A nanobody against the UPF0225 protein Jden_1581

The surface this nanobody covers on Jden_1581, a UPF0225 protein from Actinomycetes, combines an aromatic patch between helix and strands, a neighboring acidic loop, and a strand near the C-terminus. All structures and binding effects described here come from computation rather than measurement.

Target sequence: MTTPANRHLACPCGSSAPYIACCAPFHGHRATPLTPEQLMRSRYSAYTVGDIDYVRDTWHPDTRPDDLTLDDSLVWTRLRILDAPPVTGDTGYVTFRAHWRDGNARGSMTEQSRFVKVDGQWLYELGEVTQRVTT

Starting nanobody: QVQLQESGGGLVQAGGSLRLSCAASGTIISTNAMGWYRQAPGKQREWVAGIDNFGETKYADFVKGRFTISRDNAKNTVFLQMNSLKPEDTAVYYCNRFPSLHEGVRGPWGKGTQVTVSS

Predicted structure:
């Protein structure tokens, strides 16, 4: 069960700050991510706490899946930002590794994600998954 | 839209062998980590074997040495060769890809293929 009710715990995104002071303002629409990396961290946290509306609302409408759902049996356990180079104009990239657990299975995936700024707002557009492994 | 179809199950005597197949559409198996899972009546679905996108394989402790996972990228198909089958291997077997954050996490499960091992 992933719930934002325990807002004083460490933010799932791995920033070392409490959730209430890190990603919660983005999820509550009190702040807007200013960089692709901030957006990536906030989207990862939304996946872990089950905030599907935030995930959908920060996805570019041209690439967003019609039937976005979250798998309740899957637990995202760690995010590592591997690369987040300076943006060029309205396009930015973040390479990340996310770790997961599903019962007796564990693993990770690595993706290079492209983000675009539309009307002043960063959105996730698409990504290339470069690695999926079990551990 | 990812679709997975398992086949190759059946009734076999203990000690026998079966080869399961998982044909995929809407995804490319060579760029995914794929796994086999099983679910016996009244039990939770459990992971059996996996193959990552580099071809490296891993197995749950209970099946290591008896089962072999492989894939044929040209046919977009993953296989599970099951040897030395035991009655406790009786279950419905499923394939699925391993999770990816932005690719719909894992997608829906298929109908599976029944494996029944008689003593």
């Amino acid at each position: 069960m992933t719930t934002p009710a325990n807002r004083h715990l460490a933010c799932p995104c791995g920033s070392s700050a409490p959730y209430i002071a890190c990603c919660a303002p983005f999820h509550g629409h009190r702040a807007t991510p200013l960089t692709p990396e901030q957006l990536m961290r906030s989207r990862y946290s939304a996946y872990t706490v089950g905030d599907i509306d935030y995930v959908r609302d920060t996805w570019h409408p041209d690439t967003r899946p019609d039937d976005l759902t979250l798998d309740d049996s899957l637990v995202w356990t760690r995010l590592r930002i591997l690369d987040a180079p300076p943006v060029t104009g309205d396009t930015g990239y973040v390479t990340f590794r996310a770790h997961w657990r599903d019962g007796n299975a564990r693993g990770s995936m690595t993706e290079q994600s492209r983000f675009v700024k539309v009307d002043g707002q960063w959105l996730y557009e698409l990504g290339e998954v470069t690695q999926r492994v079990t551990t | 839209q990812v679709q997975l179809q398992e086949s190759g199950g059946g009734l076999v005597q203990a000690g026998g062998s079966l080869r399961l197949s998982c044909a995929a559409s809407g995804t490319i198996i060579s760029t995914n980590a794929m796994g086999w899972y099983r679910q016996a009546p009244g039990k939770q679905r459990e992971w059996v074997a996996g193959i990552d996108n580099f071809g490296e394989t891993k197995y749950a402790d209970f099946v290591k040495g008896r089962f072999t996972i492989s894939r044929d990228n040209a046919k977009n198909t993953v296989f599970l060769q099951m040897n030395s089958l035991k009655p406790e291997d009786t279950a419905v077997y499923y394939c699925n890809r391993f999770p990816s954050l932005h690719e719909g996490v894992r997608g829906p499960w298929g109908k599976g293929t029944q494996v029944t091992v008689s003593s």

Numbering runs sequentially along each chain, with no antibody scheme. At the outset, the binder's CDR3 lays P99, L101, H102 and V105 against a patch that includes the target's Y47, W76, F96 and W100. The binder's E103 forms a salt bridge with target R132, and its R106 pairs with target D71 and D102. Each step is compared with the reference, the best design so far, initially the starting nanobody.

First, the N32S/R97Q/L101I/R106I variant versus the reference: the variant is predicted to bind more weakly. I101 keeps leucine's contacts and adds target M109, but S32 drops a hydrogen bond to target R132, and I106 cannot form salt bridges with target D71 and D102. Those losses plausibly outweigh the removal of R97's positive charge from beside R132.

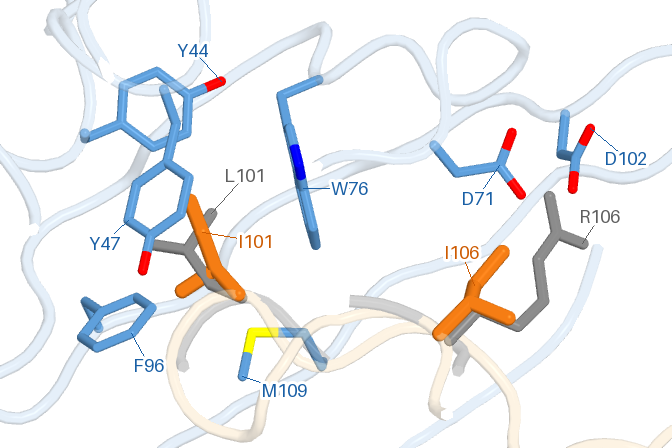
L101I and R106I near target Y47, D71, W76 and D102, with old side chains gray, new ones orange and target residues blue. In every panel, a dashed line is a polar contact in that particular model; a bond that most other predictions lack is treated as absent in the text.

For D52N/P99I/L101V/H102T, the predicted call is far worse. The variant has no reliable placement, so only the old contacts are informative. Binder P99 rested on target L74, W76 and W100, L101 lay among aromatics, and H102 hydrogen-bonded to target E111 and Y124. Changing them together may distort CDR3.

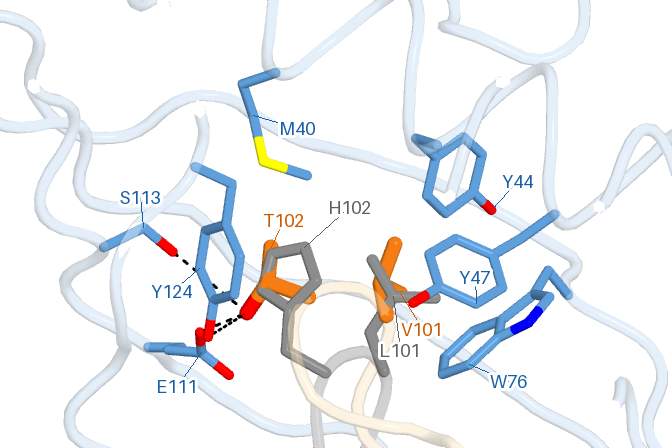
H102T and L101V near target Y47, W76, E111 and Y124.

What is modeled next is L101K/E103D/V105Y/R106K, and it appears to impair binding severely, leaving the docking uncertain. Lysine brings a charge to the binder position surrounded by target Y44, Y47, W76 and F96, and tyrosine adds bulk beside target L74. Both salt-bridging side chains also shorten, so no single cause stands out.

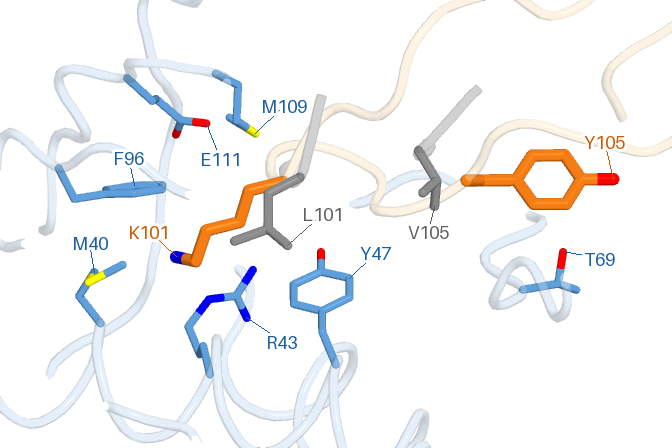
L101K and V105Y near target Y47, T69, F96 and M109.

Against the reference, A33V/F54S/H102F/R106L is expected to bind far more weakly, and its position on the target is unresolved. Phenylalanine cannot make histidine's hydrogen bonds to target E111 and Y124, nor leucine arginine's salt bridges. Binder A33 and F54, which touched target R132 and Q131, change too.

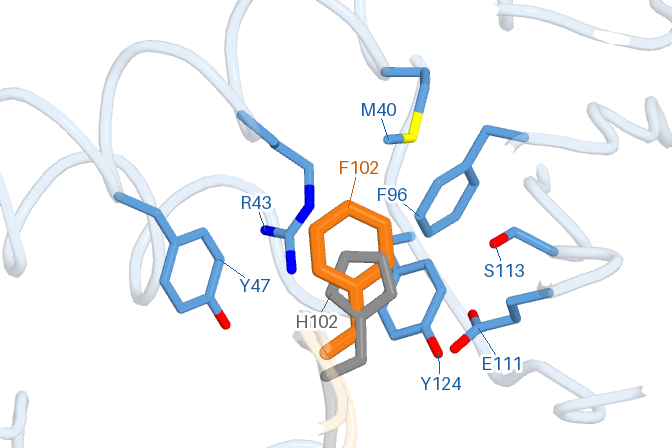
H102F near target M40, Y47, E111 and Y124.

For E103T, the prediction is worse. Threonine is short and uncharged, and the salt bridge to target R132 disappears, along with hydrogen bonds to R132 from binder N32 and the F98 backbone. In this arrangement, the glutamate seems to hold the arginine where its other partners can reach it.

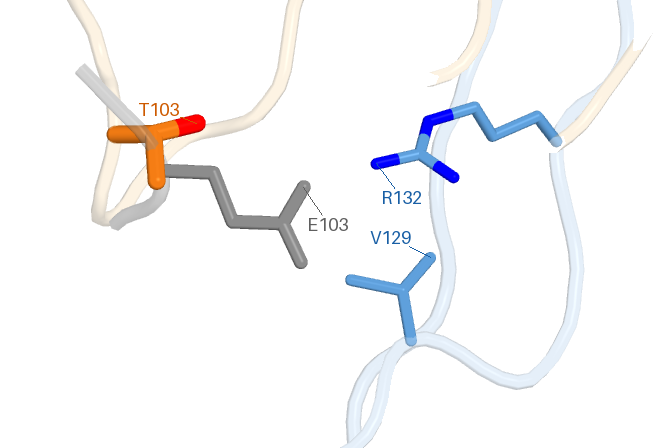
E103T near target V129 and R132.

Modeling F54S/R97F/S100G/R106G suggests that it weakens binding. Binder S54 loses the contact with target Q131, and G106 gives up the salt bridges to target D71 and D102, while position 100 stays marginal. A new backbone hydrogen bond from binder P99 to R132 apparently does not compensate.

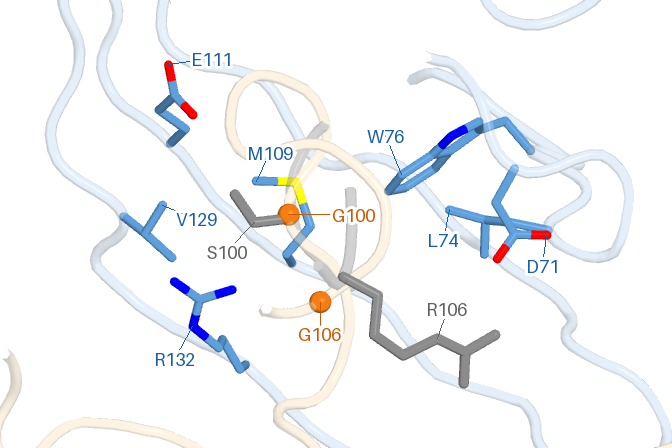
S100G and R106G near target D71, W76, M109 and R132.

With A33Y, binding is predicted to be weaker than the reference's. The CDR1 tyrosine keeps alanine's contact with target R132, hydrogen-bonds to its backbone and reaches V133, while binder V105 trades target L74 for T69. The added contacts do not explain the loss, though the ring may nudge the binder out of place.

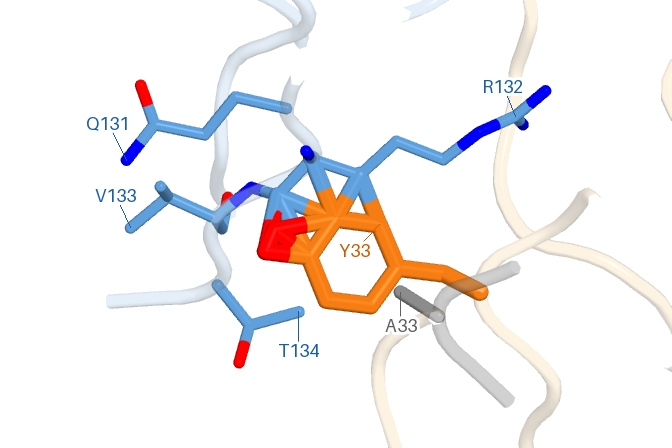
A33Y near target Q131, R132, V133 and T134.

The computed verdict on N32Y/A33Q/D52F/L101F is far worse, with no trustworthy bound arrangement. Every replacement adds bulk: binder positions 32, 33 and 52 faced target R132, and L101 already nestled among the target's aromatic rings. Crowding is a reasonable guess.

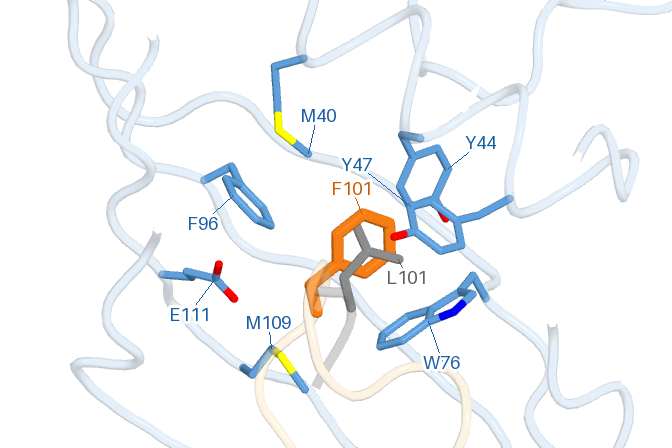
L101F near target Y44, Y47, W76 and F96.

Modeled next is N32Y/D52I/F54L/P99L, which appears to impair binding greatly and again yields no dependable placement. Binder N32, which hydrogen-bonded to target R132, is replaced, as is the proline against target W76 and W100. Proline stiffens a backbone, so losing it may loosen CDR3, although its share is not isolated.

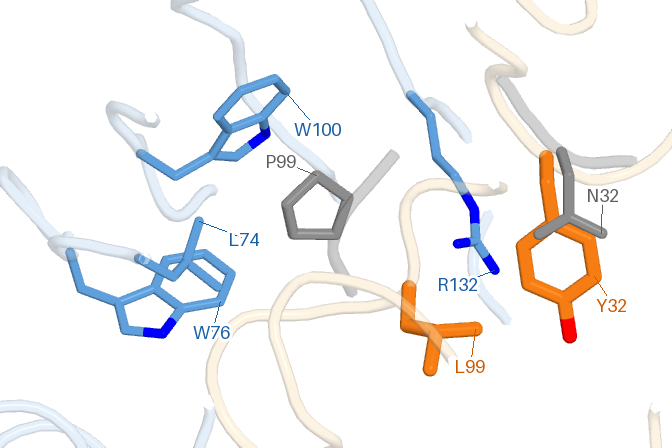
P99L and N32Y near target L74, W76, W100 and R132, with the variant laid onto the earlier design's pose.

Set beside the reference, N53D is predicted to bind more tightly. Asparagine only grazed the target's C-terminal strand, whereas this CDR2 aspartate lies against R132 and hydrogen-bonds to its backbone, including through its own backbone. Binder D52 also engages target V133 and T134. Hydrogen bonds from binder N32, W47 and F98 are lost, but closer pairing with the strand, perhaps helped by negative charge near the arginine, seems to outweigh them. This variant becomes the reference.

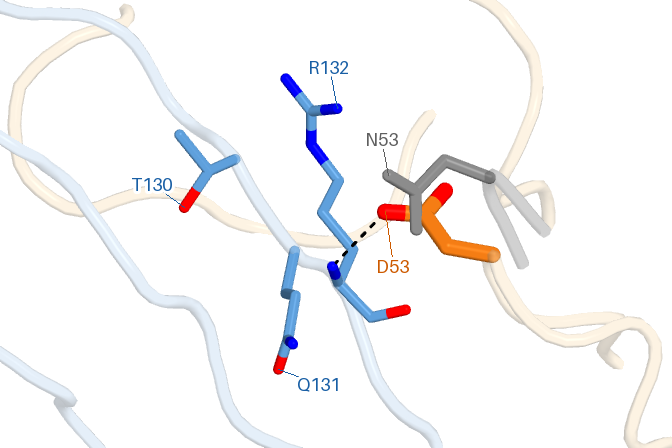
N53D near target T130, Q131 and R132.

For D53G/E56P/L101V/H102N, the predicted call is far worse. Binder G53 lets go of target R132, F54 loses Q131 and V133, and P56 contributes no lasting contact. In CDR3, V101 no longer reaches target Y44, and N102 bonds to target R43 and E111 but covers less of the aromatic patch. The retreat of CDR2 from the strand is a likely contributor.

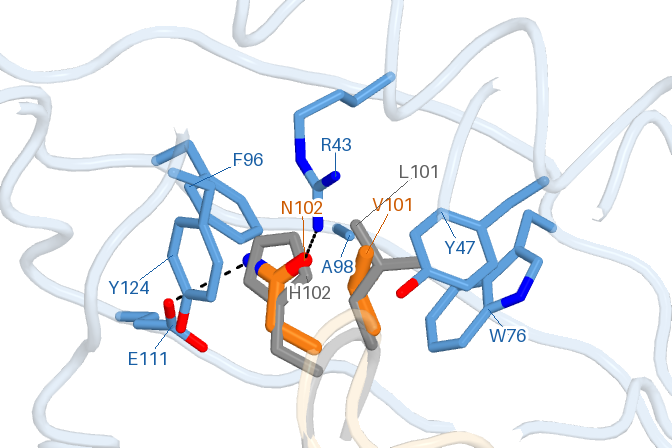
H102N and L101V near target R43, Y47, W76 and E111.

What is modeled here is H102A/V105G/G107S, and it appears to enhance binding. Binder A102 gives up histidine's extensive packing and side-chain hydrogen bonds for a backbone bond to target E111. G105 only brushes the target, and S107 makes no steady contact. Binder F98, however, regains its backbone bond to target R132. Smaller side chains may let CDR3 settle more comfortably, an inference about the group as a whole. All three are carried forward.

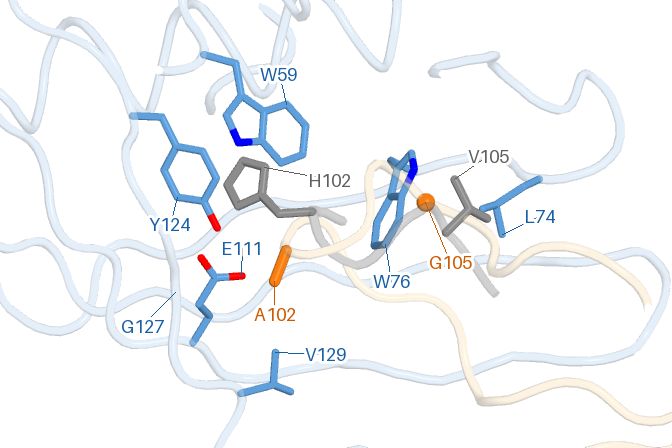
H102A and V105G near target L74, W76, E111 and Y124.

Compared with the new reference, I29V/A33G/D53T/E103Q is expected to bind more tightly. Binder G33 and T53 both make backbone hydrogen bonds to target Q131, and T53 rests against T130 and Q131, so the pairing shifts along the strand. Q103 gives up the salt bridge to R132, which binder D52 now contacts, while V29 stays off the target. This rearrangement may explain why losing E103 is tolerated here when E103T was not. The variant takes over as the reference.

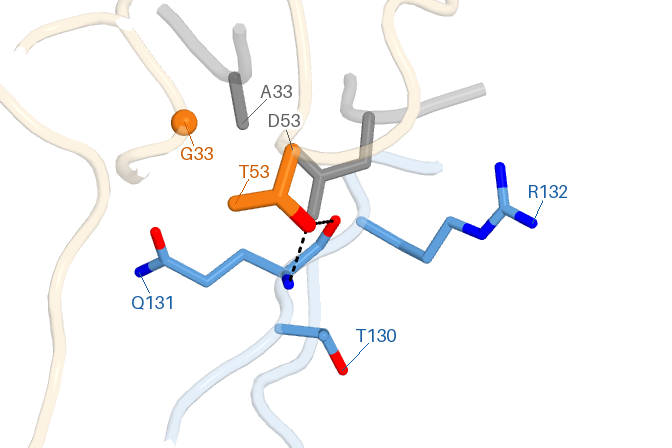
D53T and A33G near target T130, Q131 and R132.

For T53N/A102H/G105V/S107G, the prediction is far worse. These replacements restore starting residues: binder H102 regains its bonds to target E111 and Y124, and V105 touches target Y47 and L74. Yet N53 loses the backbone-to-backbone bond with target Q131, and binder R106 loses its packing against D71. The result fits a preference for strand pairing and a slim CDR3, without separating the two.

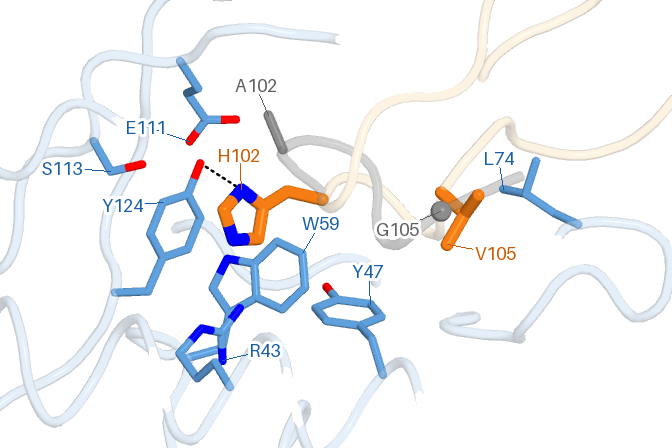
A102H and G105V near target Y47, L74, E111 and Y124.

When I28D/Q103R/G105N is modeled, it appears to weaken binding. Binder D28 stays clear of the target, and R103, like glutamine, only skims target W59 and P65. N105 adds contacts with target Y47, L74 and W76, but binder R106 again loses its packing on D71. A side chain at 105 may hinder its neighbor, though the other replacements could contribute.

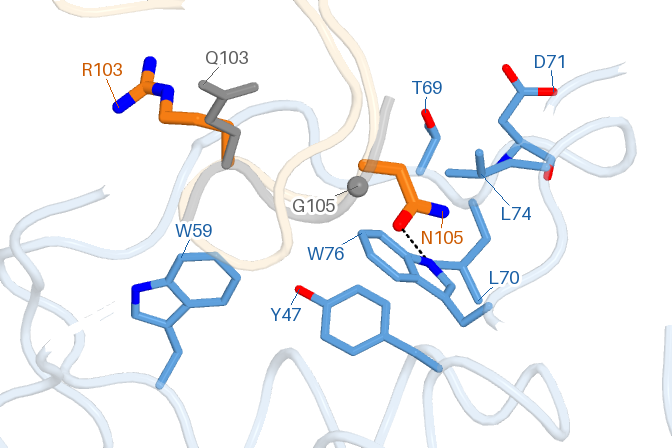
G105N and Q103R near target Y47, W59, L74 and W76.

The best design overall carries I29V/A33G/N53T/H102A/E103Q/V105G/G107S. It is predicted to bind far better than the starting nanobody, and its interface is modeled with confidence.

Final nanobody: QVQLQESGGGLVQAGGSLRLSCAASGTIVSTNGMGWYRQAPGKQREWVAGIDTFGETKYADFVKGRFTISRDNAKNTVFLQMNSLKPEDTAVYYCNRFPSLAQGGRSPWGKGTQVTVSS

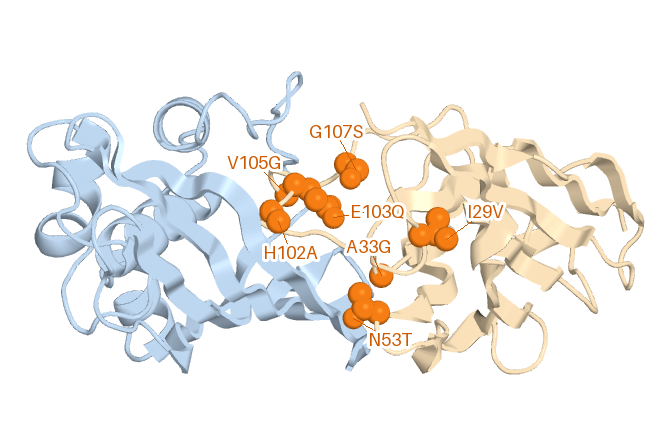
The whole final complex, with the target pale blue, the binder pale orange and side chains that differ from the start as orange spheres.

Against this target, the predictions favor backbone pairing with the C-terminal strand. Binder G33, T53, F98 and P99 hydrogen-bond to target Q131, while acidic D52 and E56 form salt bridges with R132. The framework helps, with binder W47 lying against target A105, V133 and T135.

In CDR3, they favor hydrophobic F98, P99 and L101 on the patch containing target Y47, W76, F96 and W100, and arginine at 106 for target D71 and D102. Every variant replacing P99, L101 or R106 fares worse, though always with other changes alongside. Small residues at binder positions 33, 102 and 105 are also favored, on evidence mostly from grouped replacements.

The predictions argue against bulk at 33, against loosening CDR2 from the strand, and against leaving target R132 without an acidic partner. They also warn against adding contacts for their own sake, since several variants gain contacts and still lose predicted binding.